The target is 7,8-dihydroneopterin aldolase from Chitinophagaceae.

Target sequence: MFSIELKNLRFFSAHGIYEEERVLGNLYCVNCTVAFPEPEGIIERIEDTVNYQRIFEIIRDRMNNPTPLLETVCMNIGKDIQESFPQLKSIRLSIEKEHPPVEGFEGVFCVTWNKEYQ

Starting antibody Fv, with heavy and light chains each numbered sequentially: VH: QVQLQQSGPGLVKPSQTLSLTCAISGDSITSNYVVWNWIRQSPSRGLEWLGRIFVKSEDGNDYALSVKSRITINPDTSKNQFSLQLNSVTPEDTAVYYCARRGRDNGPNLSIWGQGTLVTVSS VL: DIQMTQSPSSLSASVGDRVTITCRASQTISYYLAWYQQKPGKAPKLLIYAADFLLSGVPSRFSGSGSGTDFTLTISSLQPEDFATYYCQQSSRRTTFGQGTKVEIK

Predicted complex (target, then binder):
């Protein structure tokens, strides 16, 4: 079983339900882990593995499309990744909003989405 | 591709109203998450933000305090354009005027600007 | 309004030099800071937003840093096409610009 991780992907995006979020934007940190079975033989070609550049492009495109709920962003990213790589056994995705616009909130808001496939 | 095309007179007499128009192509003035701006530039004051509109917001209009009593920015959704009106101009209002889009491409930023219009306020 | 002060007002440097321009806000602007390049007769061109995010298509020799009140634009190896005036801009409240820094090549 191989895992490929894209760690600490930084985005400045206009997600959220509040008007100031849509006008000013926020910092986001995305982590993505995918797992797939070992193929027979040694991996020597890009088509024998999961192309992390395609995963990044999927994440980037969704993060650049402002969306009210981070749960929606996670679900759409997960769907697009699975469609591009149907061999995946699992996808773990987290999106962290670093400065939630909530009075008195001193921390981060994170949505984590996990999916396993047969 | 989003492009901004400015139009309007380059010479305005003192005490009159400066009027400029910014036509939008490749995007809609009513696009969600997009803010439309006017900025001006002069040798004496440099770059000066004048105001903005966010058509999809109840409180989307905001103006620089220095011009707030004299400025209006209006959308025209049927023509996909927005305008600047600055009343009671003086020679101090002589500048190159820019419209600019604060869009969602790579986050909210001022990445797309009009070509600039030199407006001279003189007798 | 938030005042933005750039330093220096102008500088001369040779091709290949590391160039650093600073920008100070009169009050905290968190990370809502952008850098622009402007050449004569043209509109400003966005280089960096949110203090350190490089706009797509901008050469990697440009970088930004800072948060709060103190920010820096760095050009790691100055190229002939980098001869321009650079502006910082706070984008949090009623946007304001710095006075500019003119970069001249020796």

Every structure and every change in binding described here comes from computation, not measurement.

## Design 1

Heavy Y33L/light Y31T is predicted to diminish binding sharply, so the starting antibody remains the reference, the best design so far. Heavy Tyr33 lies against target Arg22 and Pro66, while light Tyr31 covers target Phe12, Leu27 and His99 and hydrogen-bonds to target Asn26. The variant cannot be placed reliably. Its smaller side chains probably cover less surface, but the two effects cannot be separated.

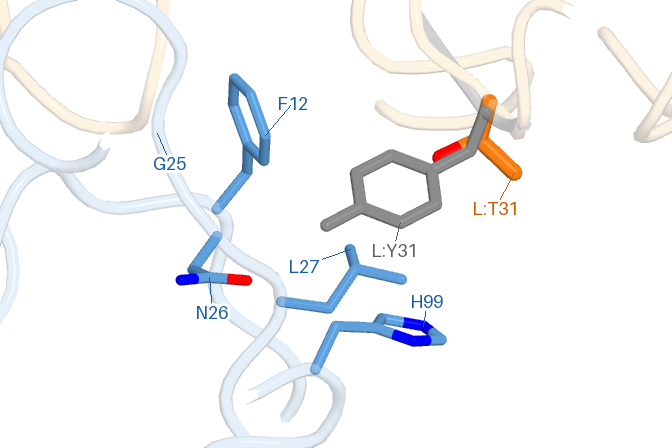
Light Y31T laid onto the earlier pose near target Phe12, Asn26, Leu27 and His99, with the old side chain gray, the new one orange and the target blue. Only one of the repeated predictions is pictured each time, with dashes for its possible hydrogen bonds; the discussion ignores those that don't recur across predictions.

## Design 2

Heavy G60E/light Y32L is predicted to diminish binding greatly. Heavy Glu60 meets target Val23 and Glu19, bringing like charges together. Light Tyr32 rests on target Phe12 and Leu24 and hydrogen-bonds to the target Gly25 backbone, whereas leucine makes no lasting contact. Heavy Pro108 also loses target Gly25. Either swap could explain the result.

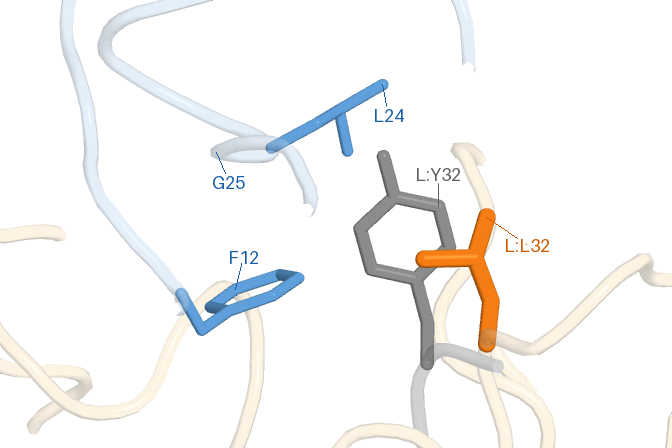
Light Y32L beside target Phe12, Leu24 and Gly25.

## Design 3

Heavy N106G/light S92G is predicted to boost binding and becomes the reference. Both CDR3 positions are peripheral: heavy Gly106 still grazes target Phe12 but no longer Asn64, and light Gly92 brushes target Leu24 as serine does. Elsewhere, heavy Asp59 gains contact with target Glu19 as heavy Ser57 loses its hydrogen bond there, and heavy Arg102 gains one to the target Arg22 backbone. One or both glycines may let the loops settle differently.

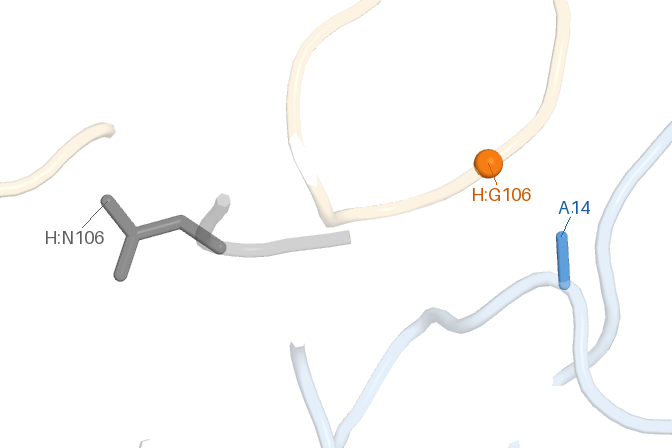
Heavy N106G near target Ala14, with the old binder laid onto the new pose.

## Design 4

On its own, light Y32M is predicted to diminish binding sharply. Methionine only skims target Leu24, giving up tyrosine's contact with target Phe12 and its bond to the target Gly25 backbone, and the antibody shifts position. A flexible chain apparently cannot replace the ring and its hydroxyl.

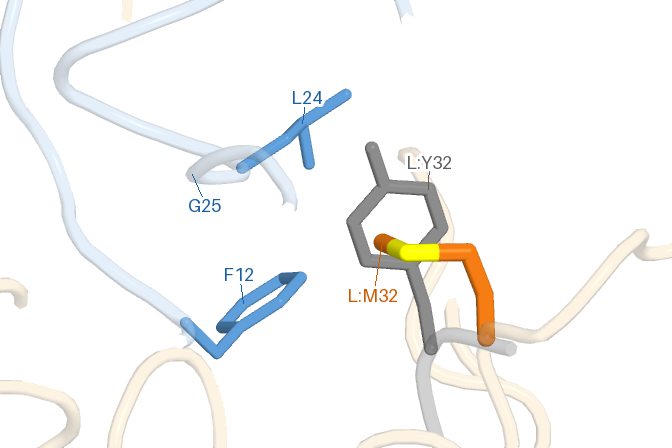
Light Y32M with target Phe12, Leu24 and Gly25.

## Design 5

The swap light S30R is predicted to boost binding and is carried forward. Serine at this CDR-L1 position has no stable contact, while the longer arginine just reaches target His99. Reach may help, though so faint a contact hardly explains the gain.

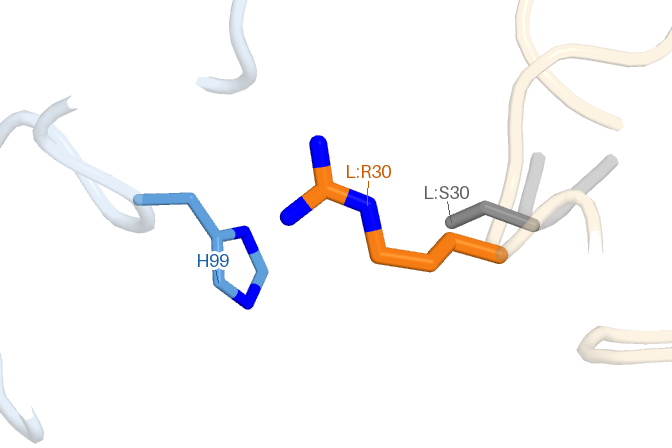
Light S30R next to target His99.

## Design 6

Heavy N32I/light T95S is predicted to boost binding, making this the new reference. Neither position holds a contact with the target before or after. A like-charge approach between heavy Asp59 and target Glu19 disappears, as does a hydrogen bond from the heavy Gly60 backbone to that glutamate. Reduced repulsion is a possible indirect cause, but neither swap can be credited alone.

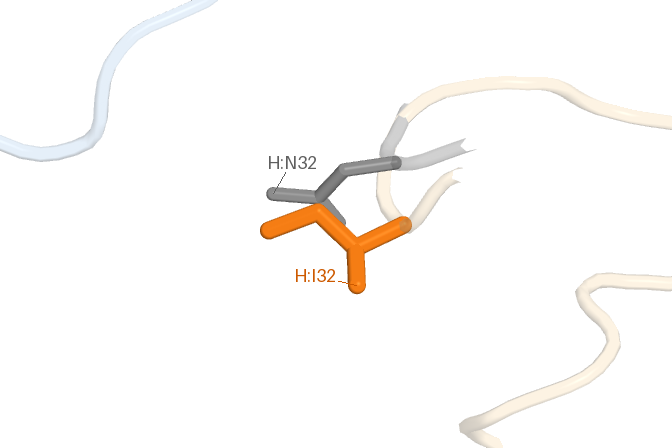
Heavy N32I, with no target residue near enough to draw.

## Design 7

The pair heavy T30S/D59W is predicted to diminish binding. Heavy position 30 stays off the interface. In the reference, heavy Asp59 sits against target Glu19 and forms a salt bridge with target Arg22, and tryptophan does neither. The lost charge pair is the likelier cause, despite a new contact between heavy Phe54 and target Glu19.

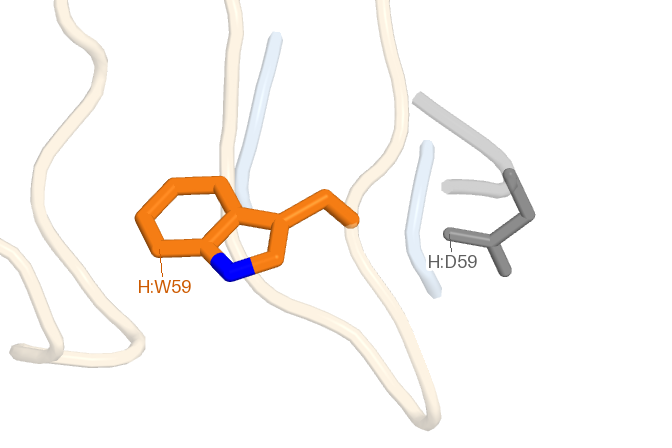
Heavy D59W, with the old binder laid onto the new pose and no target residue close enough to show.

## Design 8

Light Y31W/R93Y is predicted to diminish binding. Tryptophan keeps light Tyr31's contacts with target Phe12, Leu27 and His99 and adds target Glu98. However, light Arg93's salt bridge to target Glu19 gives way to a tyrosine with no regular partner, and heavy Tyr33 loses its hydrogen bond to the target Gly16 backbone. These polar losses may outweigh anything the larger ring offers.

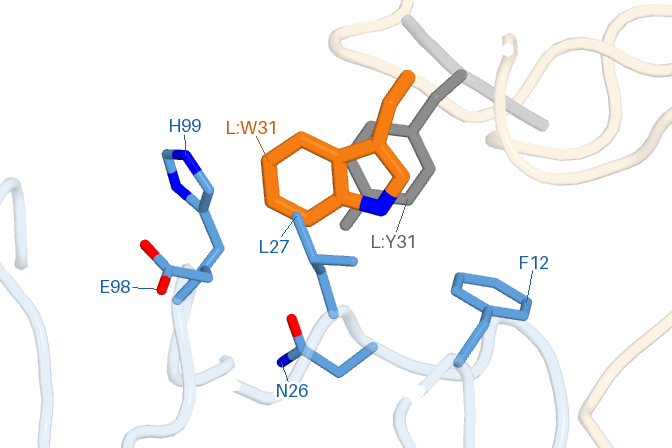
Light Y31W among target Phe12, Leu27, Glu98 and His99.

## Design 9

A single swap, heavy G60K, is predicted to diminish binding greatly. Glycine in this CDR-H2 position lightly touches target Glu19 and Val23. Lysine presses against target Glu19 without forming a salt bridge, and heavy Asp59 loses its contact there. Since the design carrying glutamate here also fares badly, the loop may need glycine's small size or backbone freedom more than any charge.

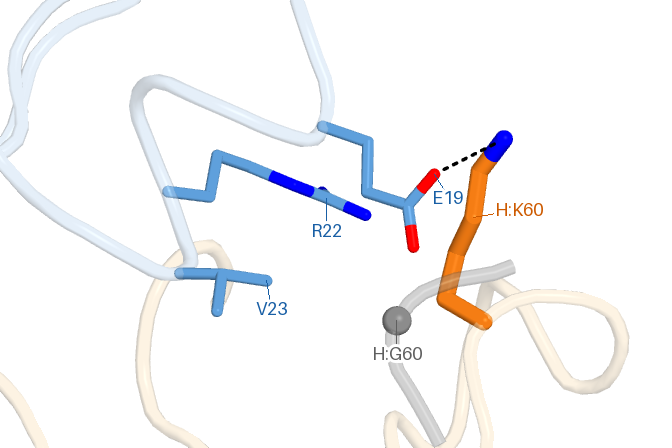
Heavy G60K near target Glu19, Arg22 and Val23.

## Design 10

Combining heavy D59G/light F53I is predicted to diminish binding. Glycine gives up heavy Asp59's salt bridge to target Arg22 and its contact with target Glu19. Light Phe53 spreads over target Arg10, Phe11, Phe12 and Leu27, a patch that branched isoleucine only grazes. Heavy Phe54 trades target Arg22 for Glu19, and the heavy Ile32 backbone gains a hydrogen bond to target Arg22, apparently too little to compensate.

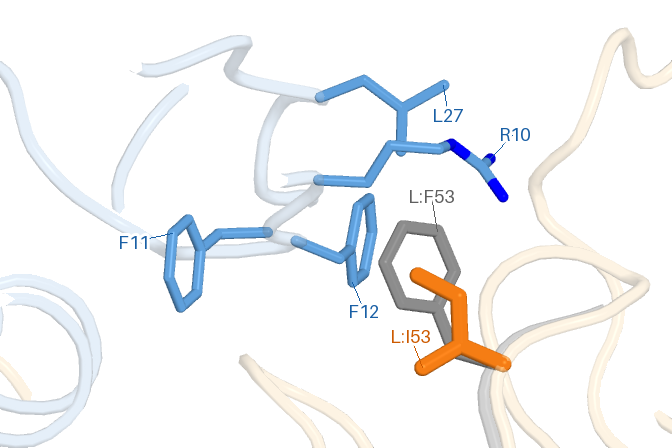
Light F53I facing target Arg10, Phe11, Phe12 and Leu27.

## Design 11

Heavy Y33F/light Y49V is predicted to diminish binding by a wide margin. Phenylalanine retains target Arg22, Pro66 and Pro68 and adds Thr67, but has no hydroxyl to bond to the target Gly16 backbone. Valine at light framework position 49 still meets target Phe12, yet light Tyr31 loses that residue, and contact with target Leu27 passes from light Phe53 to light Ala50. The missing hydroxyl, the rearranged packing or both may be responsible, despite a regained bond from the heavy Gly60 backbone to target Glu19.

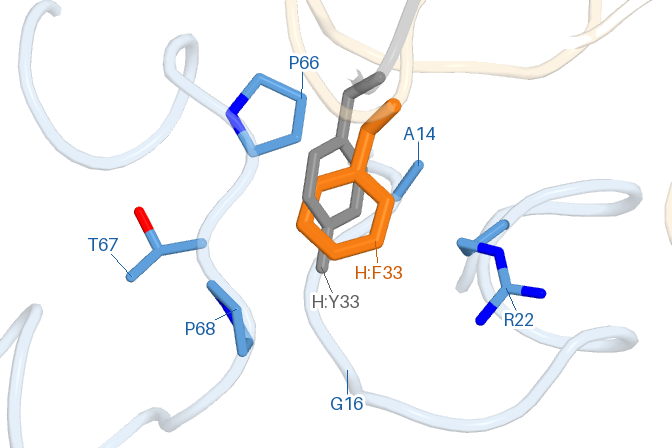
Heavy Y33F with target Gly16, Arg22, Pro66, Thr67 and Pro68.

## Design 12

Together, the swaps light Y32L/D52W are predicted to diminish binding. This time leucine keeps tyrosine's contacts with target Phe12 and Leu24, but the bond to the target Gly25 backbone is lost, as with every replacement tried here. Tryptophan exchanges light Asp52's salt bridge to target Arg10 for glancing contact with target Arg10 and Leu27. Hydrophobic surface seems a poor substitute for these polar pairings.

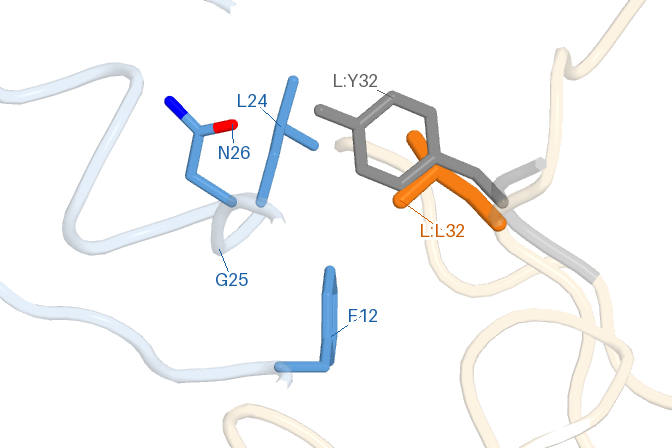
Light Y32L alongside target Phe12, Leu24, Gly25 and Asn26.

## Design 13

Heavy Y33R/R102S is predicted to diminish binding. Heavy Arg33 lies along target Asn65 and Pro66 and hydrogen-bonds to target Thr67 and the Pro66 backbone, but abandons tyrosine's contacts with target Gly16, Arg22 and Pro68. The short serine loses heavy Arg102's contact with target Pro66 and its bond to the target Asn64 backbone. The new bonds apparently do not cover the combined losses.

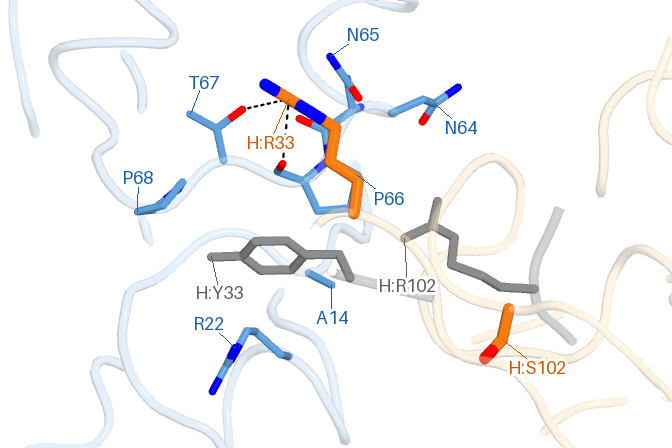
Heavy Y33R/R102S near target Arg22 and Asn64 through Pro68.

## Design 14

The CDR-H3 swap heavy D105N is predicted to diminish binding. Both side chains merely brush target Asn64, so local contacts do not explain the result. Farther away, heavy Tyr33 loses target Pro68 and light Arg93 loses its salt bridge to target Glu19, while heavy Phe54 reaches that glutamate and light Tyr31 bonds to the target Leu27 backbone. The aspartate's charge may matter indirectly.

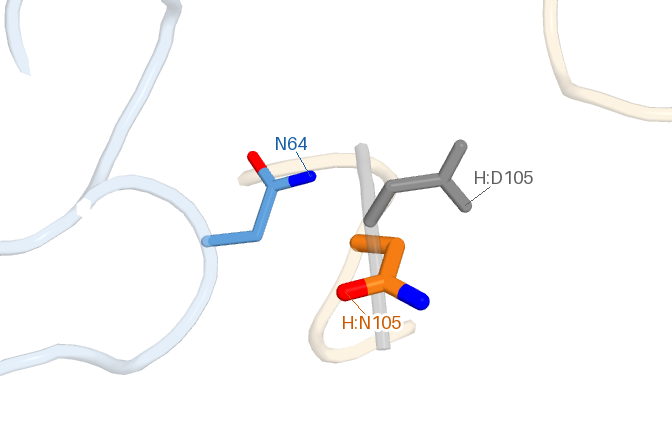
Heavy D105N beside target Asn64.

## Design 15

Light Y31M/D52Q is predicted to diminish binding steeply. Methionine keeps light Tyr31's contacts with target Phe12 and Leu27 but loses target His99. Neutral glutamine cannot reproduce light Asp52's salt bridge to target Arg10 and finds no lasting partner. Both losses plausibly contribute.

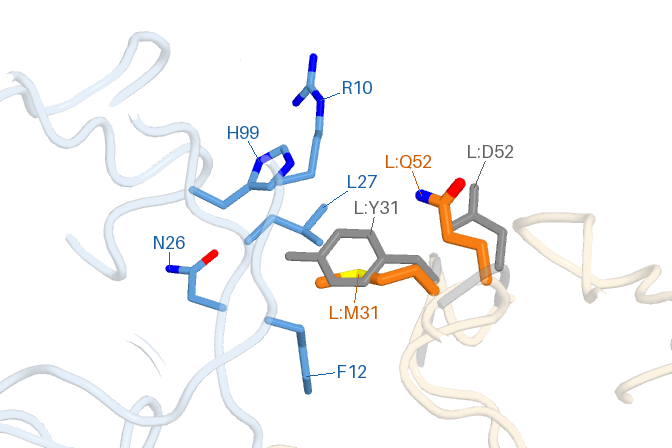
Light Y31M/D52Q with target Arg10, Phe12, Leu27 and His99.

## The resulting antibody

Design 6 is the best overall. It carries heavy N32I/N106G and light S30R/S92G/T95S, which together are predicted to boost binding greatly over the start, with a confidently modelled interface.

Final sequence: VH: QVQLQQSGPGLVKPSQTLSLTCAISGDSITSIYVVWNWIRQSPSRGLEWLGRIFVKSEDGNDYALSVKSRITINPDTSKNQFSLQLNSVTPEDTAVYYCARRGRDGGPNLSIWGQGTLVTVSS VL: DIQMTQSPSSLSASVGDRVTITCRASQTIRYYLAWYQQKPGKAPKLLIYAADFLLSGVPSRFSGSGSGTDFTLTISSLQPEDFATYYCQQSGRRSTFGQGTKVEIK

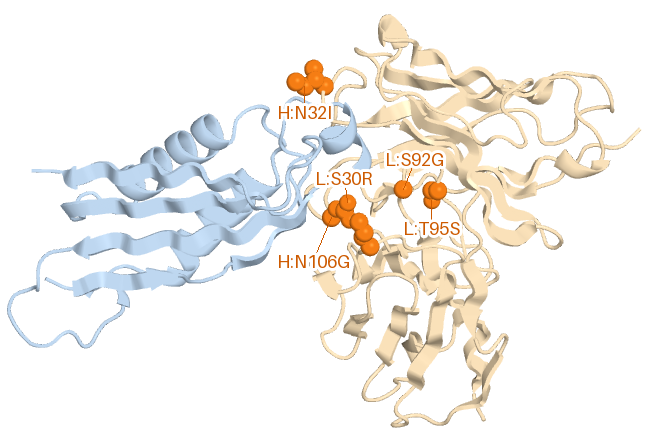
The final complex, with the target pale blue, the antibody pale orange and side chains that differ from the start as orange spheres.

The predictions favor aromatic cover for target Phe12, Leu24 and Leu27, supplied by light Tyr31, Tyr32, Tyr49 and Phe53 with help from light Ala50 and heavy Pro108. Light Tyr32, which also bonds to the target backbone, has the clearest support, being the only one of these replaced alone. Heavy Tyr33 similarly combines ring packing with a backbone bond and joins heavy Arg102 at target Pro66, while heavy Arg52 and Phe54 cover target Val23.

Around this core, the models favor complementary charges: light Asp52 for target Arg10, heavy Asp59 for target Arg22 and light Arg93 for target Glu19. Predicted gains come from positions with little or no direct contact. The predictions argue against trading the core rings for non-aromatic side chains, removing the tyrosine hydroxyls that bond to the target backbone, breaking the salt bridges, neutralizing heavy Asp105 or replacing heavy Gly60 with a long, charged residue.